Client: The target is the sporulation protein YabP from Bacillota, with this sequence: MAPDRPDESLRRRHEVHLIHRQHLQVTGVAQVESFDEKQIAVRTEMGGLLIAGHGLHISELNVETGILQVTGEVDQLHYLGEGSGQKGRSVLRRLFR

The starting minibinder is: SNFYLLYLFGPEFLEEVVEDLANEDEEELEKLDFDKLSKSRLEFLEGLIIQGEEYAKKKGVDSEKVKRVTSIYYERIEKALNN

In silico complex, binder last:
């Protein structure tokens, strides 16, 4: 079967590329739901992903290409179960945790 | 400034941002400590507000409440970034 159109590849293709635990590229990204220097919560085509570490920074986020680039020291990549229970109230308020 | 080039949010998420702006409790917003946010998080938040406002104007849902809350966020973010 031929692959889907390119504009739908974001829903089918999720990859994680980690170099030296200091440079992380995630594809298939639908959105970043929260972010601080120790944790980044990401919604991907394959479910929720929690990136844990130290000195984390988002160097690029583009939901049209589905690419997220993170720098810092990456300690853990944790996939969350379905329904993270975060059908949360305020997406803006999550930045103040 | 030039931070908007780092972040491009999707329309479904921006719709949630606008809904949050429209439902914001302004008294509680005044209590938030913007100074505890790092520069990176303030810039991320600013990107959300900028693109959320643009989305709201484009969709015709930039109510007076949305405009007022958006202005509060801009002012608080700018003050924190200059602190």
């Amino acid at each position: 079967m031929a692959p889907d159109r390119p504009d739908e590849s974001l829903r089918r293709r999720h990859e994680v590329h980690l170099i030296h635990r200091q440079h992380l590229q995630v594809t298939g990204v639908a959105q970043v739901e929260s972010f601080d220097e120790k944790q980044i919560a990401v919604r991907t085509e394959m479910g929720g992903l929690l990136i844990a570490g130290h000195g984390l920074h988002i160097s690029e986020l583009n939901v049209e290409t589905g690419i997220l680039q993170v720098t810092g020291e990456v300690d853990q990549l944790h996939y969350l179960g379905e329904g993270s229970g975060q059908k949360g109230r305020s997406v803006l308020r999550r930045l103040f945790r | 400034s030039n931070f908007y080039l780092l972040y491009l949010f999707g329309p479904e998420f921006l719709e949630e941002v606008v809904e949050d702006l429209a439902n914001e409790d302004e008294e509680e917003l005044e209590k938030l400590d913007f100074d505890k946010l790092s520069k990176s998080r303030l810039e991320f938040l600013e990107g959300l507000i900028i693109q959320g406002e643009e989305y709201a104007k484009k969709k015709g849902v930039d109510s007076e409440k949305v405009k007022r809350v958006t202005s509060i966020y801009y002012e608080r973010i700018e003050k924190a970034l200059n602190n």

Consultant: All the structures and outcomes here are computed predictions, not experimental measurements.

Client: What does F13Q do in the binder's first helix?

Consultant: Predicted binding is stronger, so this variant becomes the baseline. Glutamine keeps phenylalanine's contacts with target Q31 and V91 and adds a hydrogen bond to the backbone of V32. Binder E12 also gains a salt bridge to target R43. These polar links probably explain the gain.

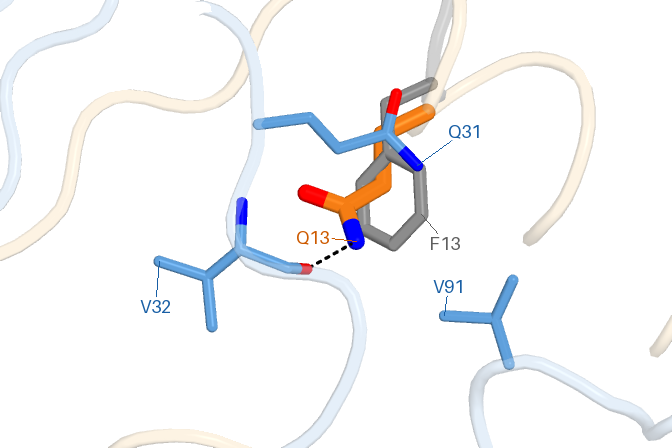
F13Q beside target Q31, V32 and V91, with the old side chain gray, the new one orange and target residues blue. Dashes in these pictures mark polar contacts in a single prediction; the description keeps to bonds found in a majority of the models.

Client: What about F44P, in the third helix?

Consultant: It scores far below the baseline. The phenylalanine lies against target V32, F35, I58, L61 and L95, while proline reaches only F35. Despite new polar contacts nearby, the swap likely leaves this hydrophobic patch uncovered, and proline may also distort the helix.

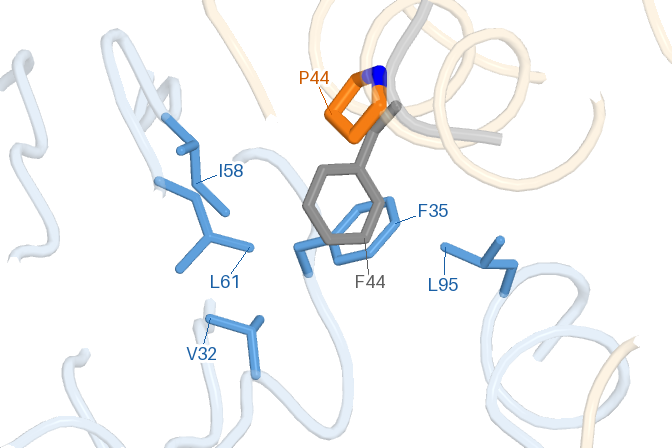
F44P with target V32, F35, I58, L61 and L95.

Client: And L32M, in a binder loop?

Consultant: Predicted affinity is essentially unchanged, and leucine stays. Both side chains rest against target R93 and F96, so either flexible hydrophobic residue seems adequate.

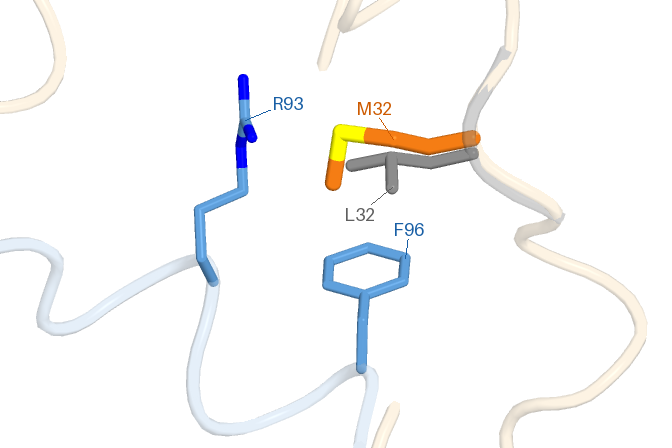
L32M beside target R93 and F96.

Client: How does E28D/Y73K fare, in the second and fourth helices?

Consultant: Predicted binding is weaker. D28 turns a marginal contact with target R93 into a salt bridge, but K73 gives up tyrosine's packing against target L92, as does binder V17. Poorer cover for that leucine may outweigh the new charge pair, though neither swap is tested alone.

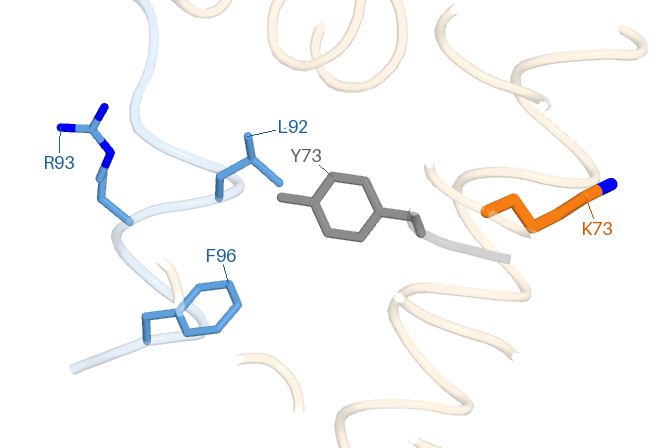
Y73K with target L92, R93 and F96.

Client: What happens with E12A, in the first helix?

Consultant: Predicted affinity decreases. Alanine has neither the reach nor the charge to keep the salt bridge to target R43, which is the likely cost. Farther off, binder S38 and S40 lose their hydrogen bonds to target E37 and H57.

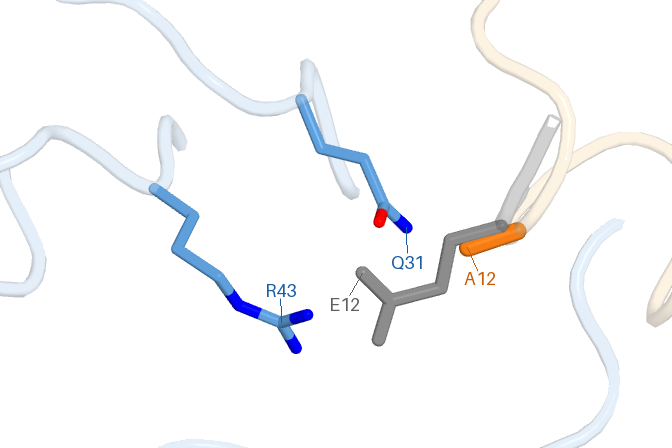
E12A near target Q31 and R43.

Client: And D20R/F34H, in the first helix and a loop?

Consultant: The variant scores far below the baseline, with no reliable binding arrangement. In the baseline, D20 hydrogen-bonds to target S90 and the backbone of V91 and L92, while F34 meets target F96. Aspartate suits the start of a target helix in a way arginine cannot copy, and histidine is more polar than phenylalanine. Either swap could be responsible.

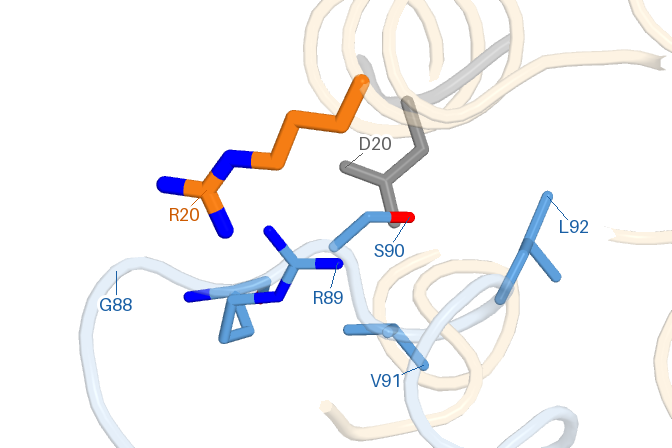
D20R superimposed on the earlier pose, with target G88, R89, S90, V91 and L92.

Client: What does L45Q do in the third helix?

Consultant: It is predicted to destabilize the complex. Leucine nestles against target L92, L95 and F96. Glutamine keeps only the L95 packing and hydrogen-bonds to the backbone of L92, apparently a poor trade on such a nonpolar surface.

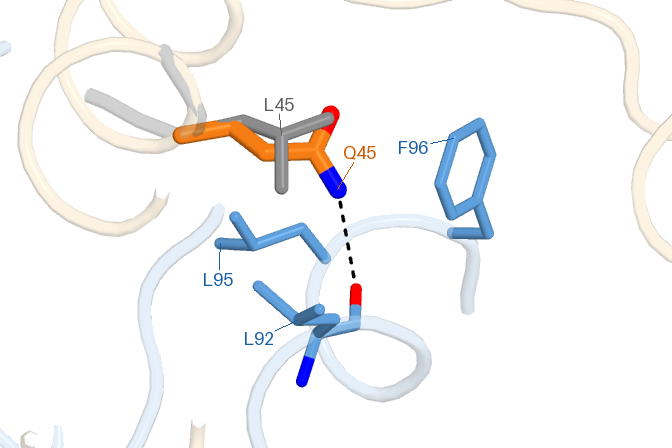
L45Q facing target L92, L95 and F96.

Client: How about F9L, in the binder's opening loop?

Consultant: It scores far lower, and the binder can no longer be placed with confidence. F9 sits against target L61 in the baseline. Leucine is also hydrophobic, so the ring's size or shape may matter, although that contact hardly explains so large an effect.

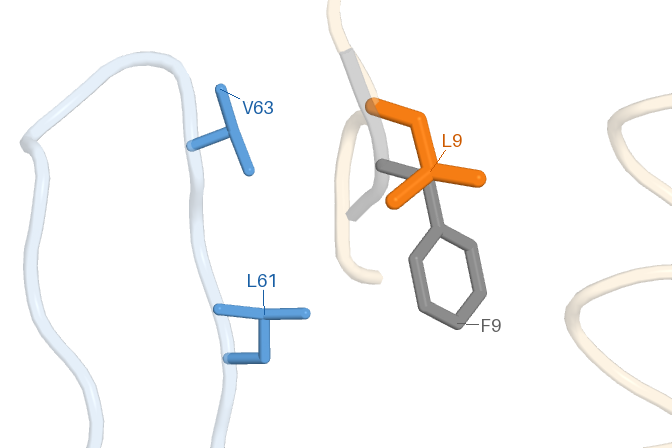
F9L overlaid on the earlier pose, near target L61 and V63.

Client: Back at binder position 13, what does Q13M give?

Consultant: Weaker predicted binding. Methionine still touches target Q31 and V91, but the bond to the V32 backbone disappears, along with binder E12's salt bridge. Phenylalanine lacks the same links, which supports the idea that glutamine's amide is what helps.

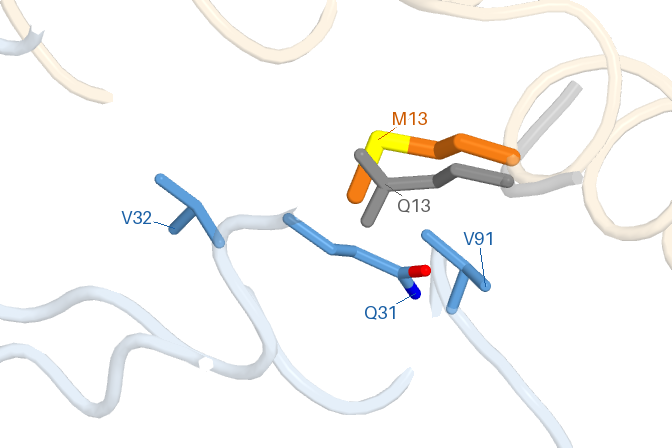
Q13M with target Q31, V32 and V91.

Client: And L8D, in the opening loop?

Consultant: Predicted affinity decreases sharply. The backbone hydrogen bonds to target L61 and V63 survive, but where leucine leans on target E64, aspartate brings a like charge close to it. Repulsion is a plausible cause, and binder Y7 also loses its bond to the backbone of target I58.

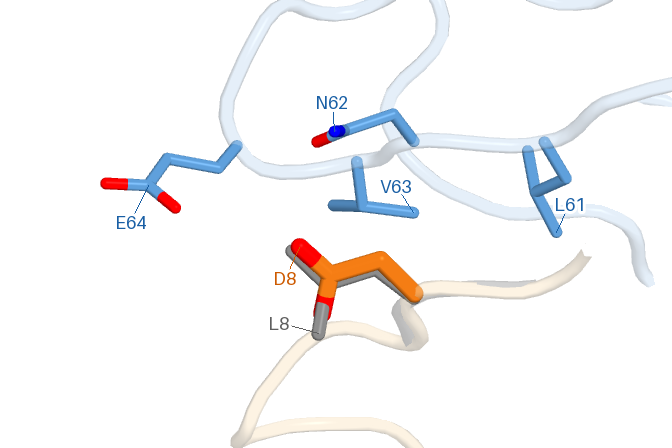
L8D alongside target L61, N62, V63 and E64.

Client: What comes of E24D/D25M, in the loop after the first helix?

Consultant: It scores far below the baseline and yields no trustworthy pose. Beforehand, E24 forms a salt bridge with target R93, which D25 only grazes. The variant shortens one acid and removes the other, and their effects cannot be separated.

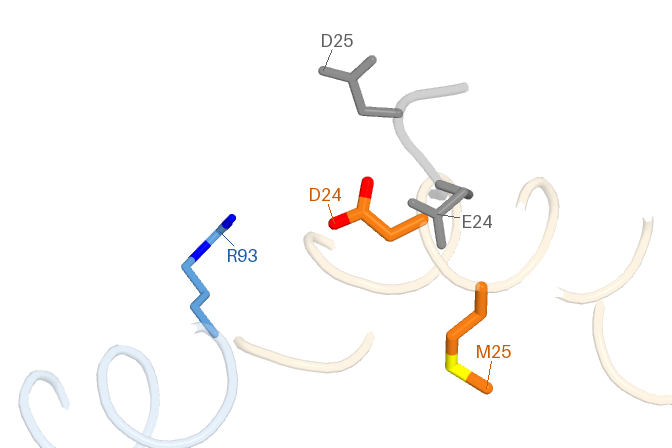
E24D/D25M with target R93.

Client: What about the loop swaps L6P/D25N?

Consultant: The variant scores level with the baseline and is not kept. P6 retains the backbone hydrogen bond to target L61, presumably through its carbonyl, and N25 stays at the fringe of target R93, as aspartate does.

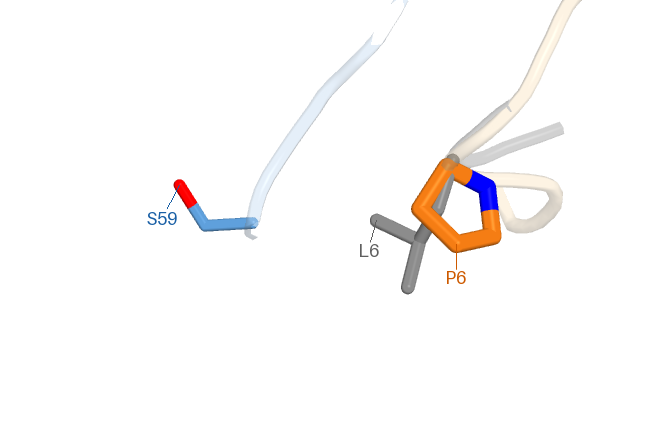
L6P near target S59.

Client: How does E12Y do in the first helix?

Consultant: Predicted binding is weaker. Tyrosine merely brushes target Q31 and R43, and the salt bridge is gone. Other contacts shift too, but since both a small and a large neutral residue score lower, the negative charge seems to be what counts.

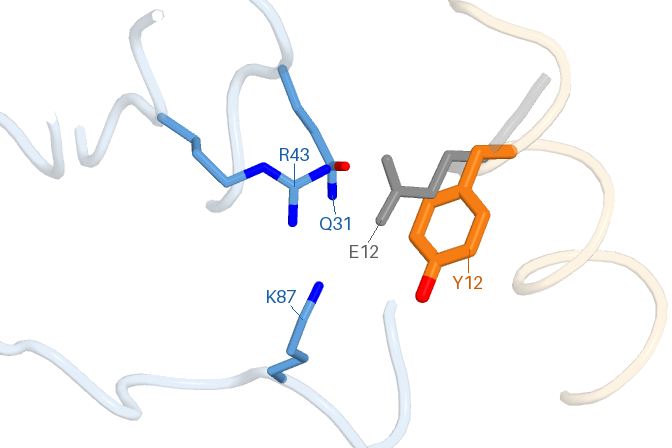
E12Y with target Q31, R43 and K87.

Client: And S40N, in the third helix?

Consultant: It is predicted to stabilize the complex and joins the baseline. Serine touches and hydrogen-bonds to target H57. Asparagine stays against H57, reaches target F35 and bonds to the backbone of I58 instead. The longer side chain appears to span the gap better.

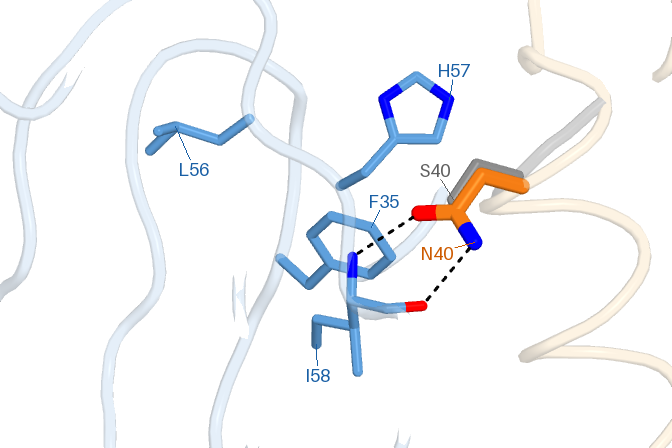
S40N among target F35, L56, H57 and I58.

Client: What does L6R/L8V do to the opening loop?

Consultant: Predicted affinity increases, and both swaps carry forward. The backbone bonds to target L61 and V63 persist, and V8, uncharged like leucine, still rests on target N62 and E64. R6 adds contact with target S59, while binder Y4 gains a hydrogen bond to target E60. Arginine may suit this acidic stretch, but neither swap can take sole credit.

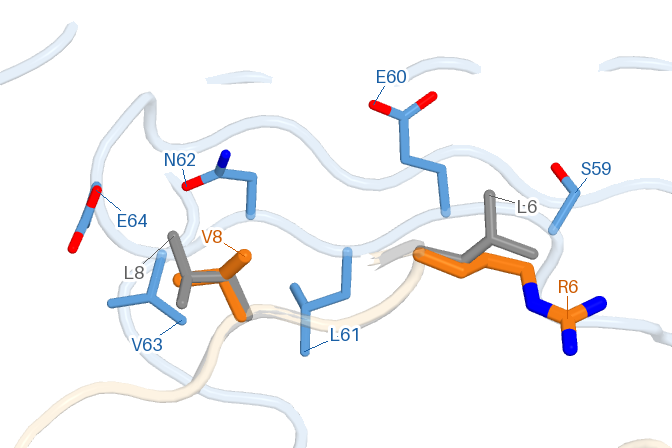
L6R/L8V along target S59 through E64.

Client: How about L21V/D25R, in the first helix and the following loop?

Consultant: It scores far lower, with no dependable model of the complex. In the baseline, L21 contacts target L92 and D25 lies at the edge of target R93. Valine may fall short of the leucine, or the new arginine may repel R93, but the cause remains uncertain.

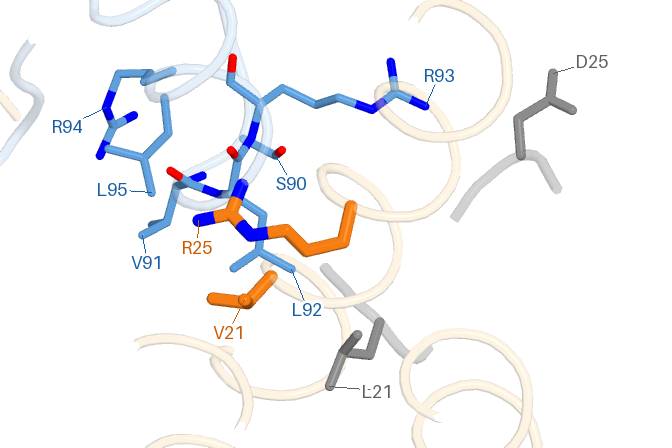
L21V/D25R placed on the earlier pose, with target S90 through L95.

Client: And V69S, in the fourth helix?

Consultant: Predicted binding is about the same, so valine stays. Neither residue makes lasting contact with the target. The bond from binder Y4 to target E60 disappears, suggesting that it contributes little.

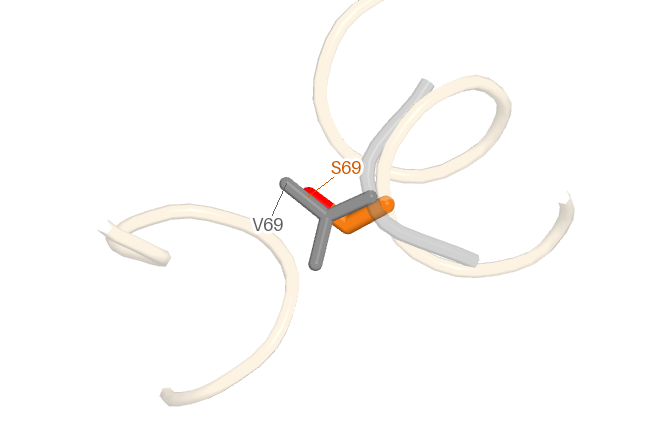
V69S, with no target residue close enough to draw.

Client: What does E24M do in the loop after the first helix?

Consultant: Predicted binding is stronger, and the swap is kept. Methionine only skims target R93, but binder E28 takes over the salt bridge, and binder L48 gains contact with target V91. Meanwhile, binder E16 loses touch with V91, and D20 loses its bonds to the target backbone. This mixed exchange does not clearly explain the gain.

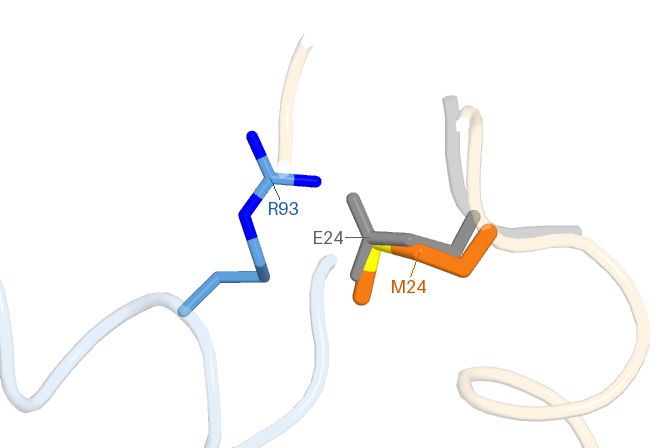
E24M beside target R93.

Client: Which design comes out best overall?

Consultant: The one carrying L6R/L8V/F13Q/E24M/S40N. It scores far above the start, and its interface is confidently predicted. Its sequence is: SNFYLRYVFGPEQLEEVVEDLANMDEEELEKLDFDKLSKNRLEFLEGLIIQGEEYAKKKGVDSEKVKRVTSIYYERIEKALNN

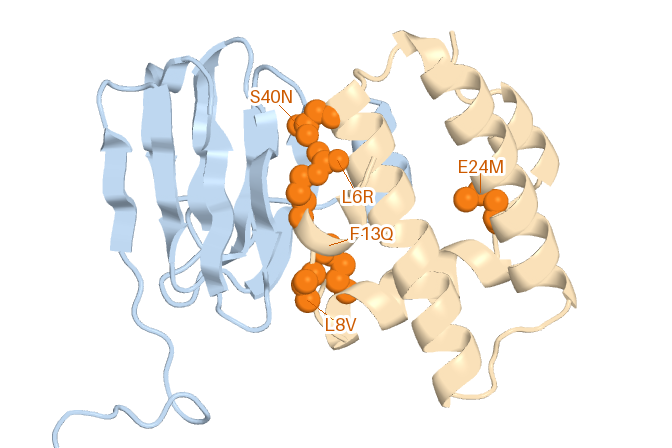
The whole final complex, with the target pale blue, the binder pale orange and side chains that differ from the start as orange spheres.

Client: So what does this target want from a binder?

Consultant: The predictions favor a hydrophobic core with well-placed polar groups around it. Binder F44 covers the patch formed by target V32, F35, I58, L61 and L95, while aromatic F9 also meets L61. Binder L45, helped by V17, L21, L48, I49 and Y73, surrounds target L92, and binder L32, F34 and L37 cover target F96.

At the edges, they favor amides at binder positions 13 and 40 that reach the target backbone, and an opening loop that pairs with target L61 and V63, with a nonpolar residue at position 8. Binder R41 pairs with target E37, and an acid faces target R93, a role E28 can fill when position 24 is methionine. Glutamate is preferred at binder position 12, although its salt bridge is not evident in the final model.

They disfavor proline at binder position 44, glutamine at 45, leucine at 9 and an acid beside target E64. Replacing binder D20, L21, F34 or Y73, or putting methionine or arginine at 25, also calls for caution, though that evidence comes only from paired swaps.